The target is a helix-turn-helix domain-containing protein from Rhizobiaceae: MSAIAHIRKNIFVANQDEFASIAGVTQPTVSRWERGAGETMTLEQMARIRAEAEARGIVWNDRWFFEPPVTEAAQ

The starting binder is an antibody Fv: VH: QVKLQQSGAEFVKAGASVKLSCKTSGYTFTKRYMHWVKQSPGQGLEWIGEINPLIGTTNYNQKFKGKATLTVDKSSSTAYMHLNSLTSEDSAVYYCTSLKFDSSSWGQGTTVTVSS VL: DIELTQSPLSLPVSLGDQASISCTSSQSLRYSKGINFLHWYLQKPGQSPKLLIYTASNRASGVPDRFSGSGSGTDFTLKISRVEAADLGIYFCSQDLKAPVTFGGGTKLEIK

Folding the sequences together gives this model.
């Protein structure tokens, strides 16, 4: 599972449309990120995602942008 | 506003243990992971590990597994690091930090001095 | 582990000079196009490290524009256009792209 897919599915428990709104992008952009095109994500998009997590009371780890948690990375 | 206040200097004998503290204020303690960093004289900075302050789960640098144990006390908004079986190579300044990539906050550091 | 090598280890300057510090990574730090997870810290004498530049080229809040960072992939540079006394201390590069988080060995910026 990609790092972005982990954030969307397991951290936010959101579909791609909802996550697109959180990051300030379109659903096709989220789909591309999850297929390994995270290279197009901007710092502003990362900041939006983290701010929303904070607003929801989620304990945030910036390293989630780079690597899924160890149990997810074993797959 | 955001403040990470670390415990005072430690002067300990080789073989002993020490427990360092990092008390936070100016933000919600359970908002982000807490990290610990070692600064050795002349060797620079080494990341020790991180802890989820809500549930206590940890991830360690392999180099420090067995040496360091990270814990938290949510009720006091305080993170702790326990160092065991101290040697002179553990003499260093230890920092707690948010290690947030665009706005990290760092404690003032705790000096640990290990004598034989 | 990703190793970061800084150069020079000591950089004597006169106030008002331009200073340039290099950081070379053993692996690419590129996360995405135009985003490299290489950060710069300044540790002033007697103080803890303070974030100066994040993601190679972005100044942290409150950092003056005489500080600039550049580079991509494995090679990065921090420049100070007009050194002031407040800029003296040890500069560290850091990467958090891959655990363990690692730091460069430091560059001491000091008066001639």
């Amino acid at each position: 599972m990609s790092a972005i897919a982990h954030i969307r599915k397991n951290i936010f428990v959101a579909n791609q449309d909802e996550f697109a709104s959180i990051a300030g992008v379109t659903q096709p952009t989220v789909s591309r990120w999850e297929r390994g095109a995270g290279e197009t994500m901007t710092l502003e998009q990362m900041a939006r995602i983290r701010a929303e997590a904070e607003a929801r009371g989620i304990v945030w780890n910036d390293r989630w942008f780079f690597e899924p948690p160890v149990t997810e990375a074993a797959q | 506003q955001v403040k990470l206040q670390q415990s005072g200097a430690e002067f300990v004998k080789a073989g002993a243990s020490v427990k360092l503290s990092c008390k936070t204020s100016g933000y919600t303690f359970t908002k982000r992971y807490m990290h610990w960093v070692k600064q050795s004289p002349g060797q620079g900075l080494e990341w020790i590990g991180e802890i989820n302050p809500l549930i206590g789960t940890t991830n360690y640098n392999q180099k420090f597994k067995g040496k360091a144990t990270l814990t938290v006390d949510k009720s006091s908004s305080t993170a702790y690091m326990h160092l065991n079986s101290l040697t002179s190579e553990d003499s260093a300044v230890y920092y707690c930090t948010s290690l947030k990539f665009d706005s990290s906050s760092w404690g003032q550091g705790t000096t640990v001095t290990v004598s034989s | 582990d990703i190793e970061l090598t800084q150069s020079p280890l000591s950089l004597p300057v006169s106030l008002g000079d331009q200073a340039s510090i290099s950081c070379t990574s053993s692996q690419s730090l590129r996360y995405s196009k135009g985003i490299n997870f290489l950060h710069w810290y300044l540790q002033k004498p007697g103080q803890s490290p303070k974030l100066l530049i994040y993601t190679a080229s972005n100044r942290a809040s409150g950092v003056p524009d005489r500080f600039s960072g550049s580079g991509s992939g494995t090679d990065f540079t921090l420049k100070i256009s007009r050194v002031e006394a407040a800029d003296l201390g040890i500069y560290f590069c850091s990467q958090d792209l891959k655990a363990p988080v690692t730091f460069g060995g430091g560059t001491k910026l000091e008066i001639k």

HC and LC mark its heavy and light chains, each numbered sequentially; residues without either tag belong to the target. All structures are computed, and every binding change is a model's estimate rather than a measurement.

The HC loops lie along the stretch from Val59 to Phe65 and form salt bridges with Arg50, Glu54 and Arg63. The LC covers hydrophobic Leu43, Met46 and Phe66 and reaches the loop around Glu39. This is the first working design.

What does HC D102R do? HC Asp102 forms a salt bridge with Arg50 but sits near like-charged Asp62. The design underperforms in silico, with no reliable pose. Arginine probably turns the attraction to Arg50 into repulsion.

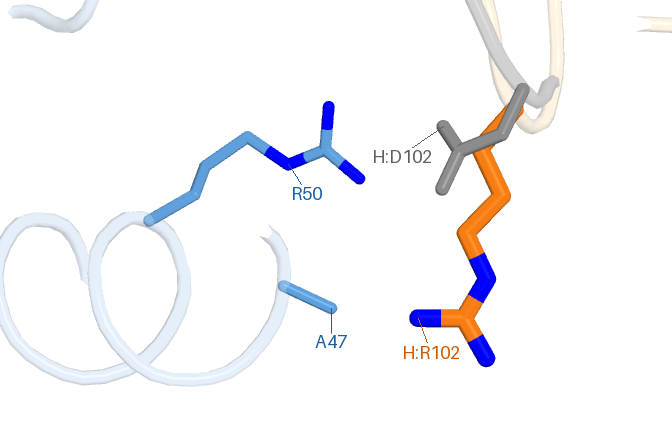
HC D102R overlaid on the starting pose near Ala47 and Arg50, with the old side chain gray, the new one orange and target residues blue. Dashes in these pictures mark polar contacts in a single prediction; the text goes by what most predictions agree on, which may be fewer bonds.

How does HC N52R fare? HC Asn52 rests against Val59. The predicted effect is negative, and the model cannot settle on a complex. A long, charged side chain may fit poorly against this small hydrophobic neighbor.

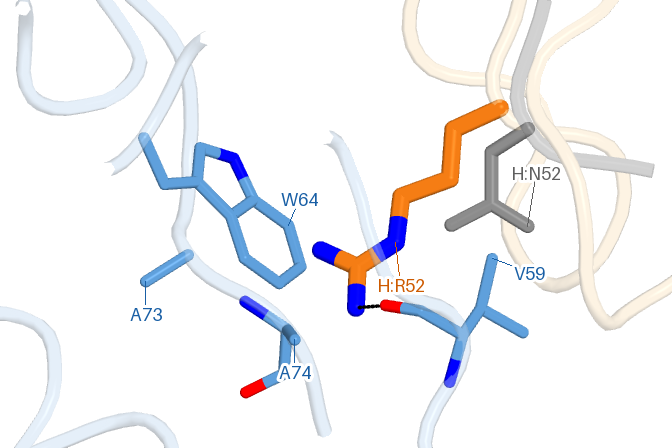
HC N52R with Val59 and Trp64.

What about LC F37W? LC Phe37 packs against Met46 and Phe66. By the model, this design is less likely to bind, and its placement is uncertain. The larger indole ring may crowd the patch.

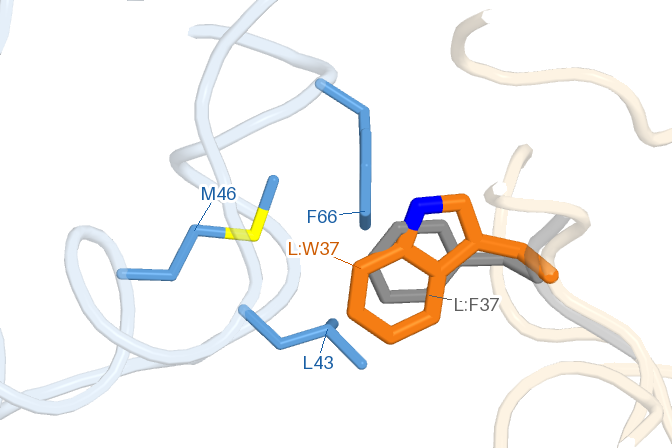
LC F37W with Leu43, Met46 and Phe66.

What follows from HC F101M? HC Phe101 contacts Leu43, Asp62 and Phe65, and its backbone hydrogen-bonds to Asp62. Methionine underperforms in silico, leaving no dependable pose. Though hydrophobic, it may be too slender and flexible to replace a flat ring.

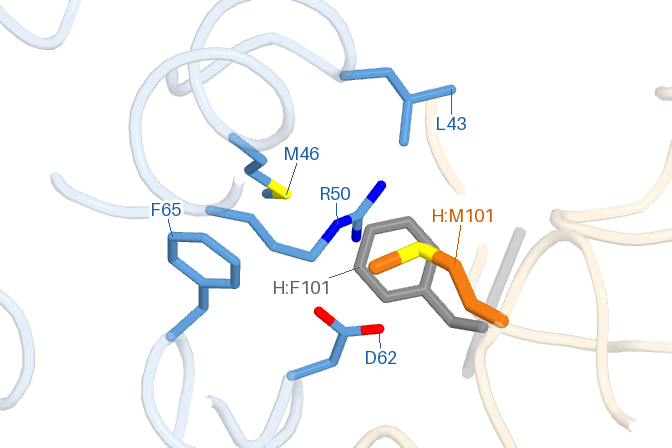
HC F101M with Leu43, Asp62 and Phe65.

How does LC S32G compare? LC Ser32 touches Glu39 and hydrogen-bonds to the backbone of Glu39 and Met41. Predicted binding is about the same, and serine stays. Glycine only grazes Glu39, so those hydrogen bonds seem dispensable.

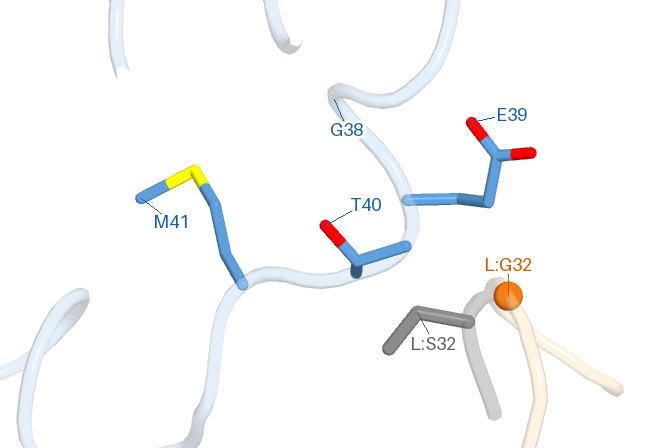
LC S32G with Glu39 and Met41.

What happens with LC T55W/A99Y? LC Thr55 lies against Leu43, while the backbone of LC Ala99 hydrogen-bonds to Glu67. The pair has a negative predicted effect and yields no trustworthy complex. Either bulky ring could be crowding the interface, and their effects cannot be separated.

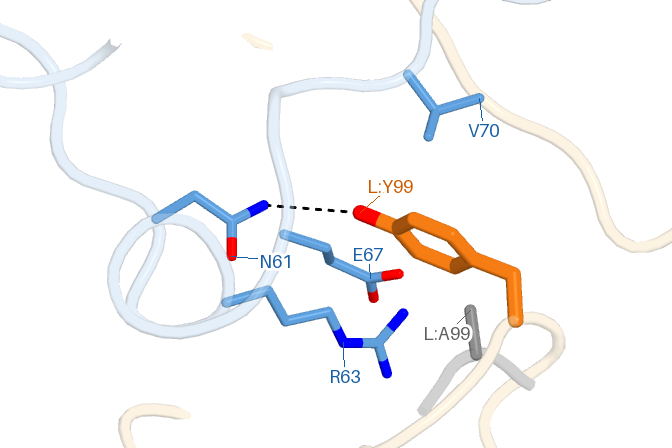
LC A99Y with Arg63 and Glu67.

And HC K100Y/F101V? HC Lys100 presses against like-charged Arg50, next to HC Phe101 and its contacts with Leu43, Asp62 and Phe65. The model finds this design less likely to bind and cannot place it firmly. Losing the phenyl ring is a plausible cause, given the methionine result, but tyrosine may also contribute.

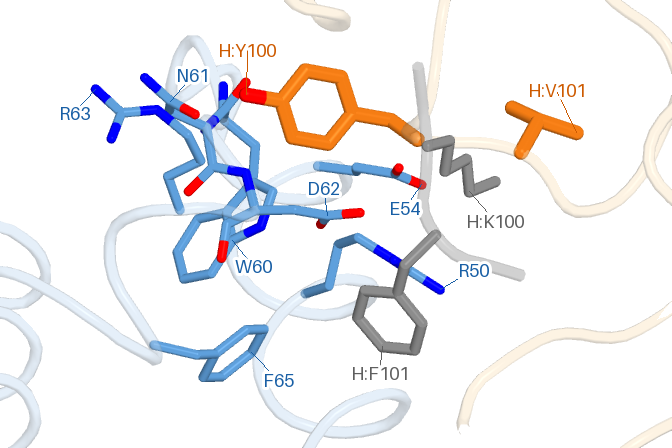
HC K100Y/F101V overlaid on the starting pose near Arg50, Asp62 and Phe65.

What does HC Y33K change? HC Tyr33 lies across Val59, Trp60, Asn61 and Trp64, with a backbone-to-backbone hydrogen bond to Trp60. Lysine underperforms in silico, with no convincing pose. It probably cannot supply the ring's broad surface, and it brings charge to a largely hydrophobic site.

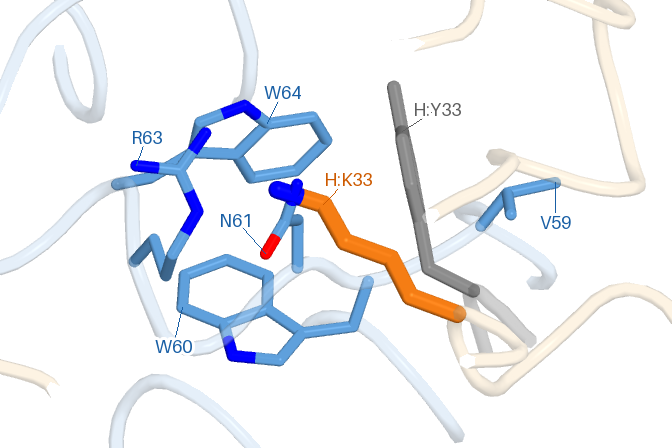
HC Y33K overlaid on the starting pose near Val59, Trp60, Asn61 and Trp64.

Where does HC K31W lead? HC Lys31 leans on Glu54 and shares a backbone hydrogen bond with Trp60. The predicted effect is neutral, so lysine is retained. Tryptophan keeps both contacts, suggesting that the positive charge matters little.

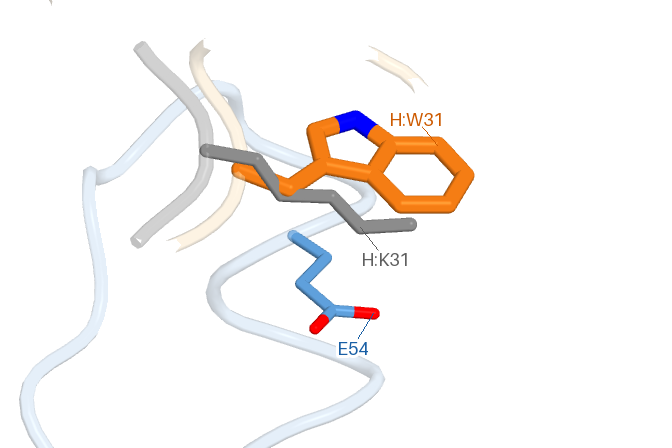
HC K31W with Glu54.

How does HC Y33N turn out? It replaces the same tyrosine, spanning Val59, Trp60, Asn61 and Trp64, with a small neutral amide. Binding is less likely, by the model, and the pose is unresolved. Since both lysine and asparagine fall short, the missing ring is a likelier explanation than charge alone.

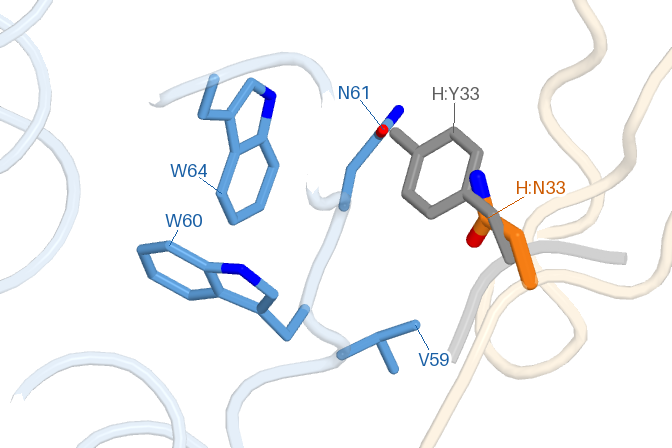
HC Y33N with Val59, Trp60, Asn61 and Trp64.

What comes of LC T55V? LC Thr55, in contact with Leu43, trades its hydroxyl for a methyl. This outperforms the start in silico and becomes the working design. Valine still packs against Leu43, probably offering a better hydrophobic match at the same size. Elsewhere, LC Arg30 gains a salt bridge with Glu39 and LC Asp96 a backbone hydrogen bond to Arg63, while HC Glu50 loses its salt bridge with Arg63.

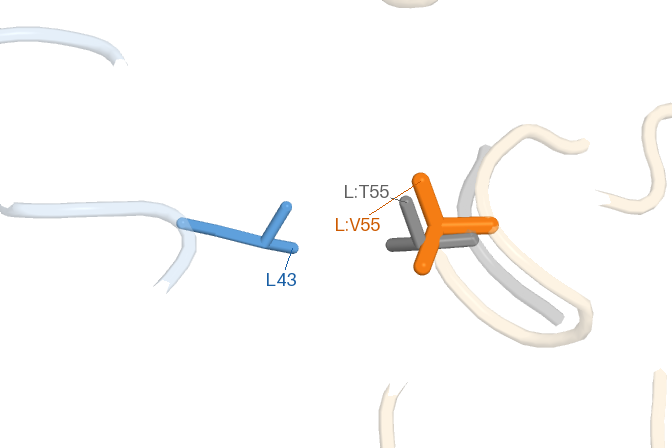
LC T55V with Leu43.

What is the effect of LC N58G? LC Asn58 only brushes Leu43. The predicted effect is negative. Glycine makes no lasting target contact, and the distant changes that accompanied LC T55V all reverse. The slight local contact hardly explains this; a more flexible loop may shift the fit.

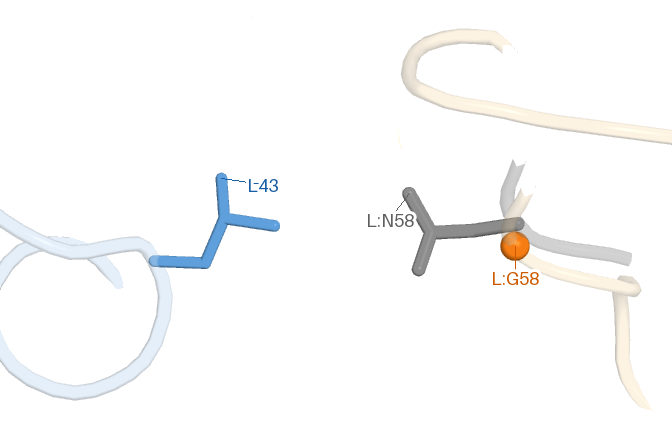
LC N58G with Leu43.

How does LC F37I/D96Y perform? LC Phe37 sits against Met46 and Phe66, and LC Asp96 meets Arg63 through its backbone. The pair is more likely to bind, by the model, and joins LC T55V in the working design. Isoleucine keeps only the Phe66 contact, while tyrosine retains the hydrogen bond and packs against Asp62, Arg63 and Phe66. HC Phe101 also reaches Phe66, though LC Arg30 loses its salt bridge. The smaller residue may make room for the new ring, but neither substitution can be credited alone.

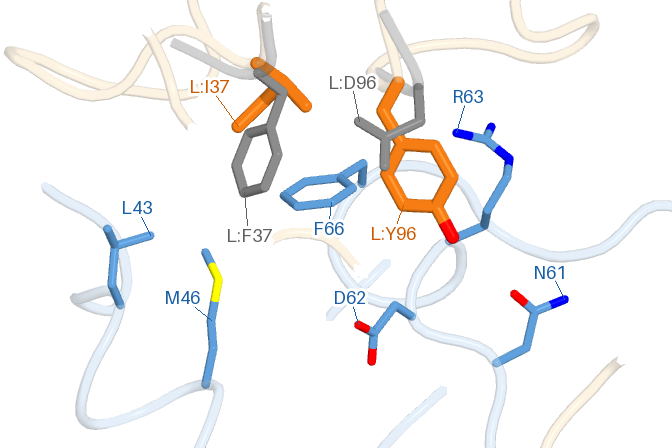
LC F37I/D96Y with Met46, Asp62, Arg63 and Phe66.

What if HC Y33P is combined with LC Y96S? HC Tyr33 covers Val59, Trp60, Asn61 and Trp64, and LC Tyr96 covers Asp62, Arg63 and Phe66. The design underperforms by a wide margin in silico. Proline loses Trp64 and, lacking an amide hydrogen, the backbone bond to Trp60; serine merely skims Phe66. A hydrogen bond to Thr40 also passes from LC Tyr31 to LC Ser32. Both lost rings may matter, in unknown proportions.

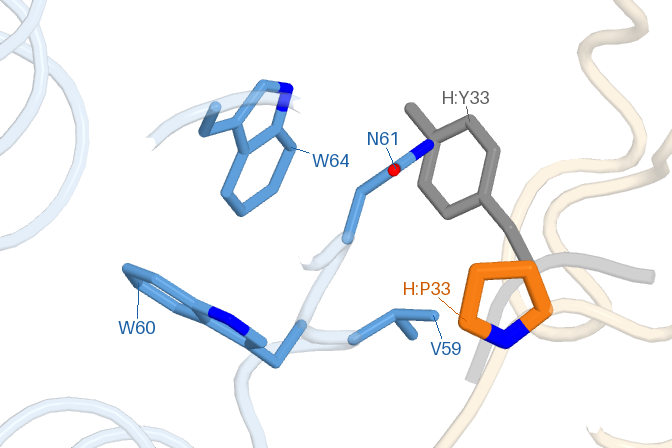
HC Y33P with Val59, Trp60, Asn61 and Trp64.

What does HC K100G bring? HC Lys100 now rests on Asp62, still close to positively charged Arg50. The predicted effect is positive, and glycine enters the working design. It scarcely touches Asp62; HC Lys31 regains contact with Glu54, and HC Phe101 leaves Leu43. Removing the lysine probably relieves repulsion from Arg50, and may also let the loop settle differently.

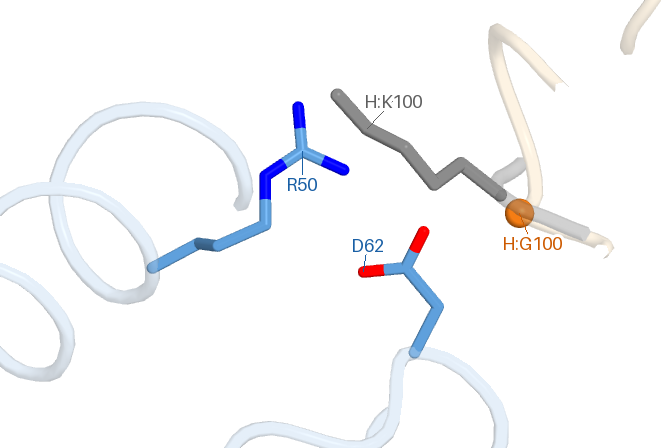
HC K100G with Arg50 and Asp62.

How about HC K31R? HC Lys31 has its Glu54 contact and its backbone bond to Trp60. In silico the design is essentially unchanged, and lysine stays. Arginine preserves both interactions, as tryptophan does, so this position seems tolerant of different large side chains.

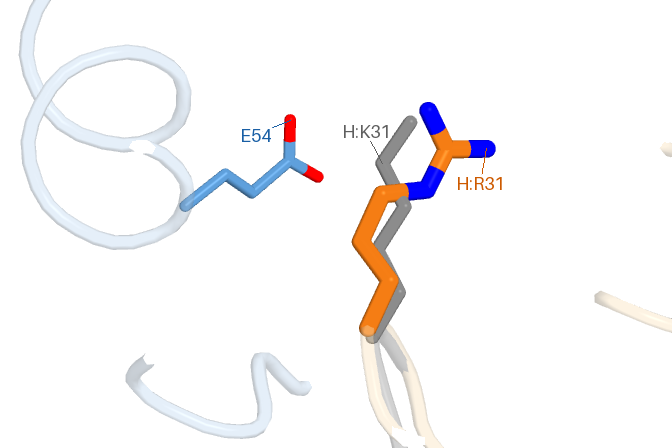
HC K31R with Glu54.

The best design overall carries HC K100G and LC F37I/T55V/D96Y. It has a confidently modelled interface and far outperforms the start in silico.

Its sequence is: VH: QVKLQQSGAEFVKAGASVKLSCKTSGYTFTKRYMHWVKQSPGQGLEWIGEINPLIGTTNYNQKFKGKATLTVDKSSSTAYMHLNSLTSEDSAVYYCTSLGFDSSSWGQGTTVTVSS VL: DIELTQSPLSLPVSLGDQASISCTSSQSLRYSKGINILHWYLQKPGQSPKLLIYVASNRASGVPDRFSGSGSGTDFTLKISRVEAADLGIYFCSQYLKAPVTFGGGTKLEIK

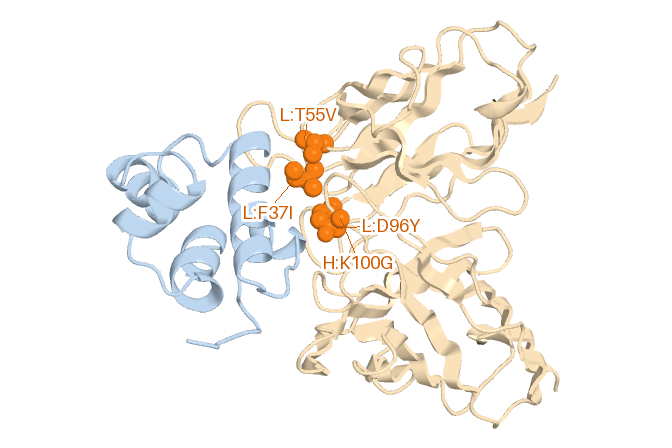
The final complex, with the target pale blue, the binder pale orange and side chains that differ from the start as orange spheres.

The predictions favor aromatic rings at the heart of this interface: HC Tyr33 across Val59, Trp60, Asn61 and Trp64, and HC Phe101 against Met46, Asp62, Phe65 and Phe66. They also favor LC Tyr96 over Asp62, Arg63 and Phe66, tested together with the smaller LC Ile37. Leu43 appears to suit a compact hydrophobic partner such as LC Val55. Near Arg50, the model prefers the acidic HC Asp102 and glycine in place of lysine at HC position 100. Backbone hydrogen bonds to Trp60, Asp62 and Arg63 complete the modelled fit, while HC position 31 and LC position 32 tolerate the changes tried.

The predictions argue against removing the central rings, placing positive side chains at HC positions 52, 100 or 102, enlarging LC position 37 to tryptophan, adding large rings at LC positions 55 and 99 together, or reducing LC Asn58 to glycine.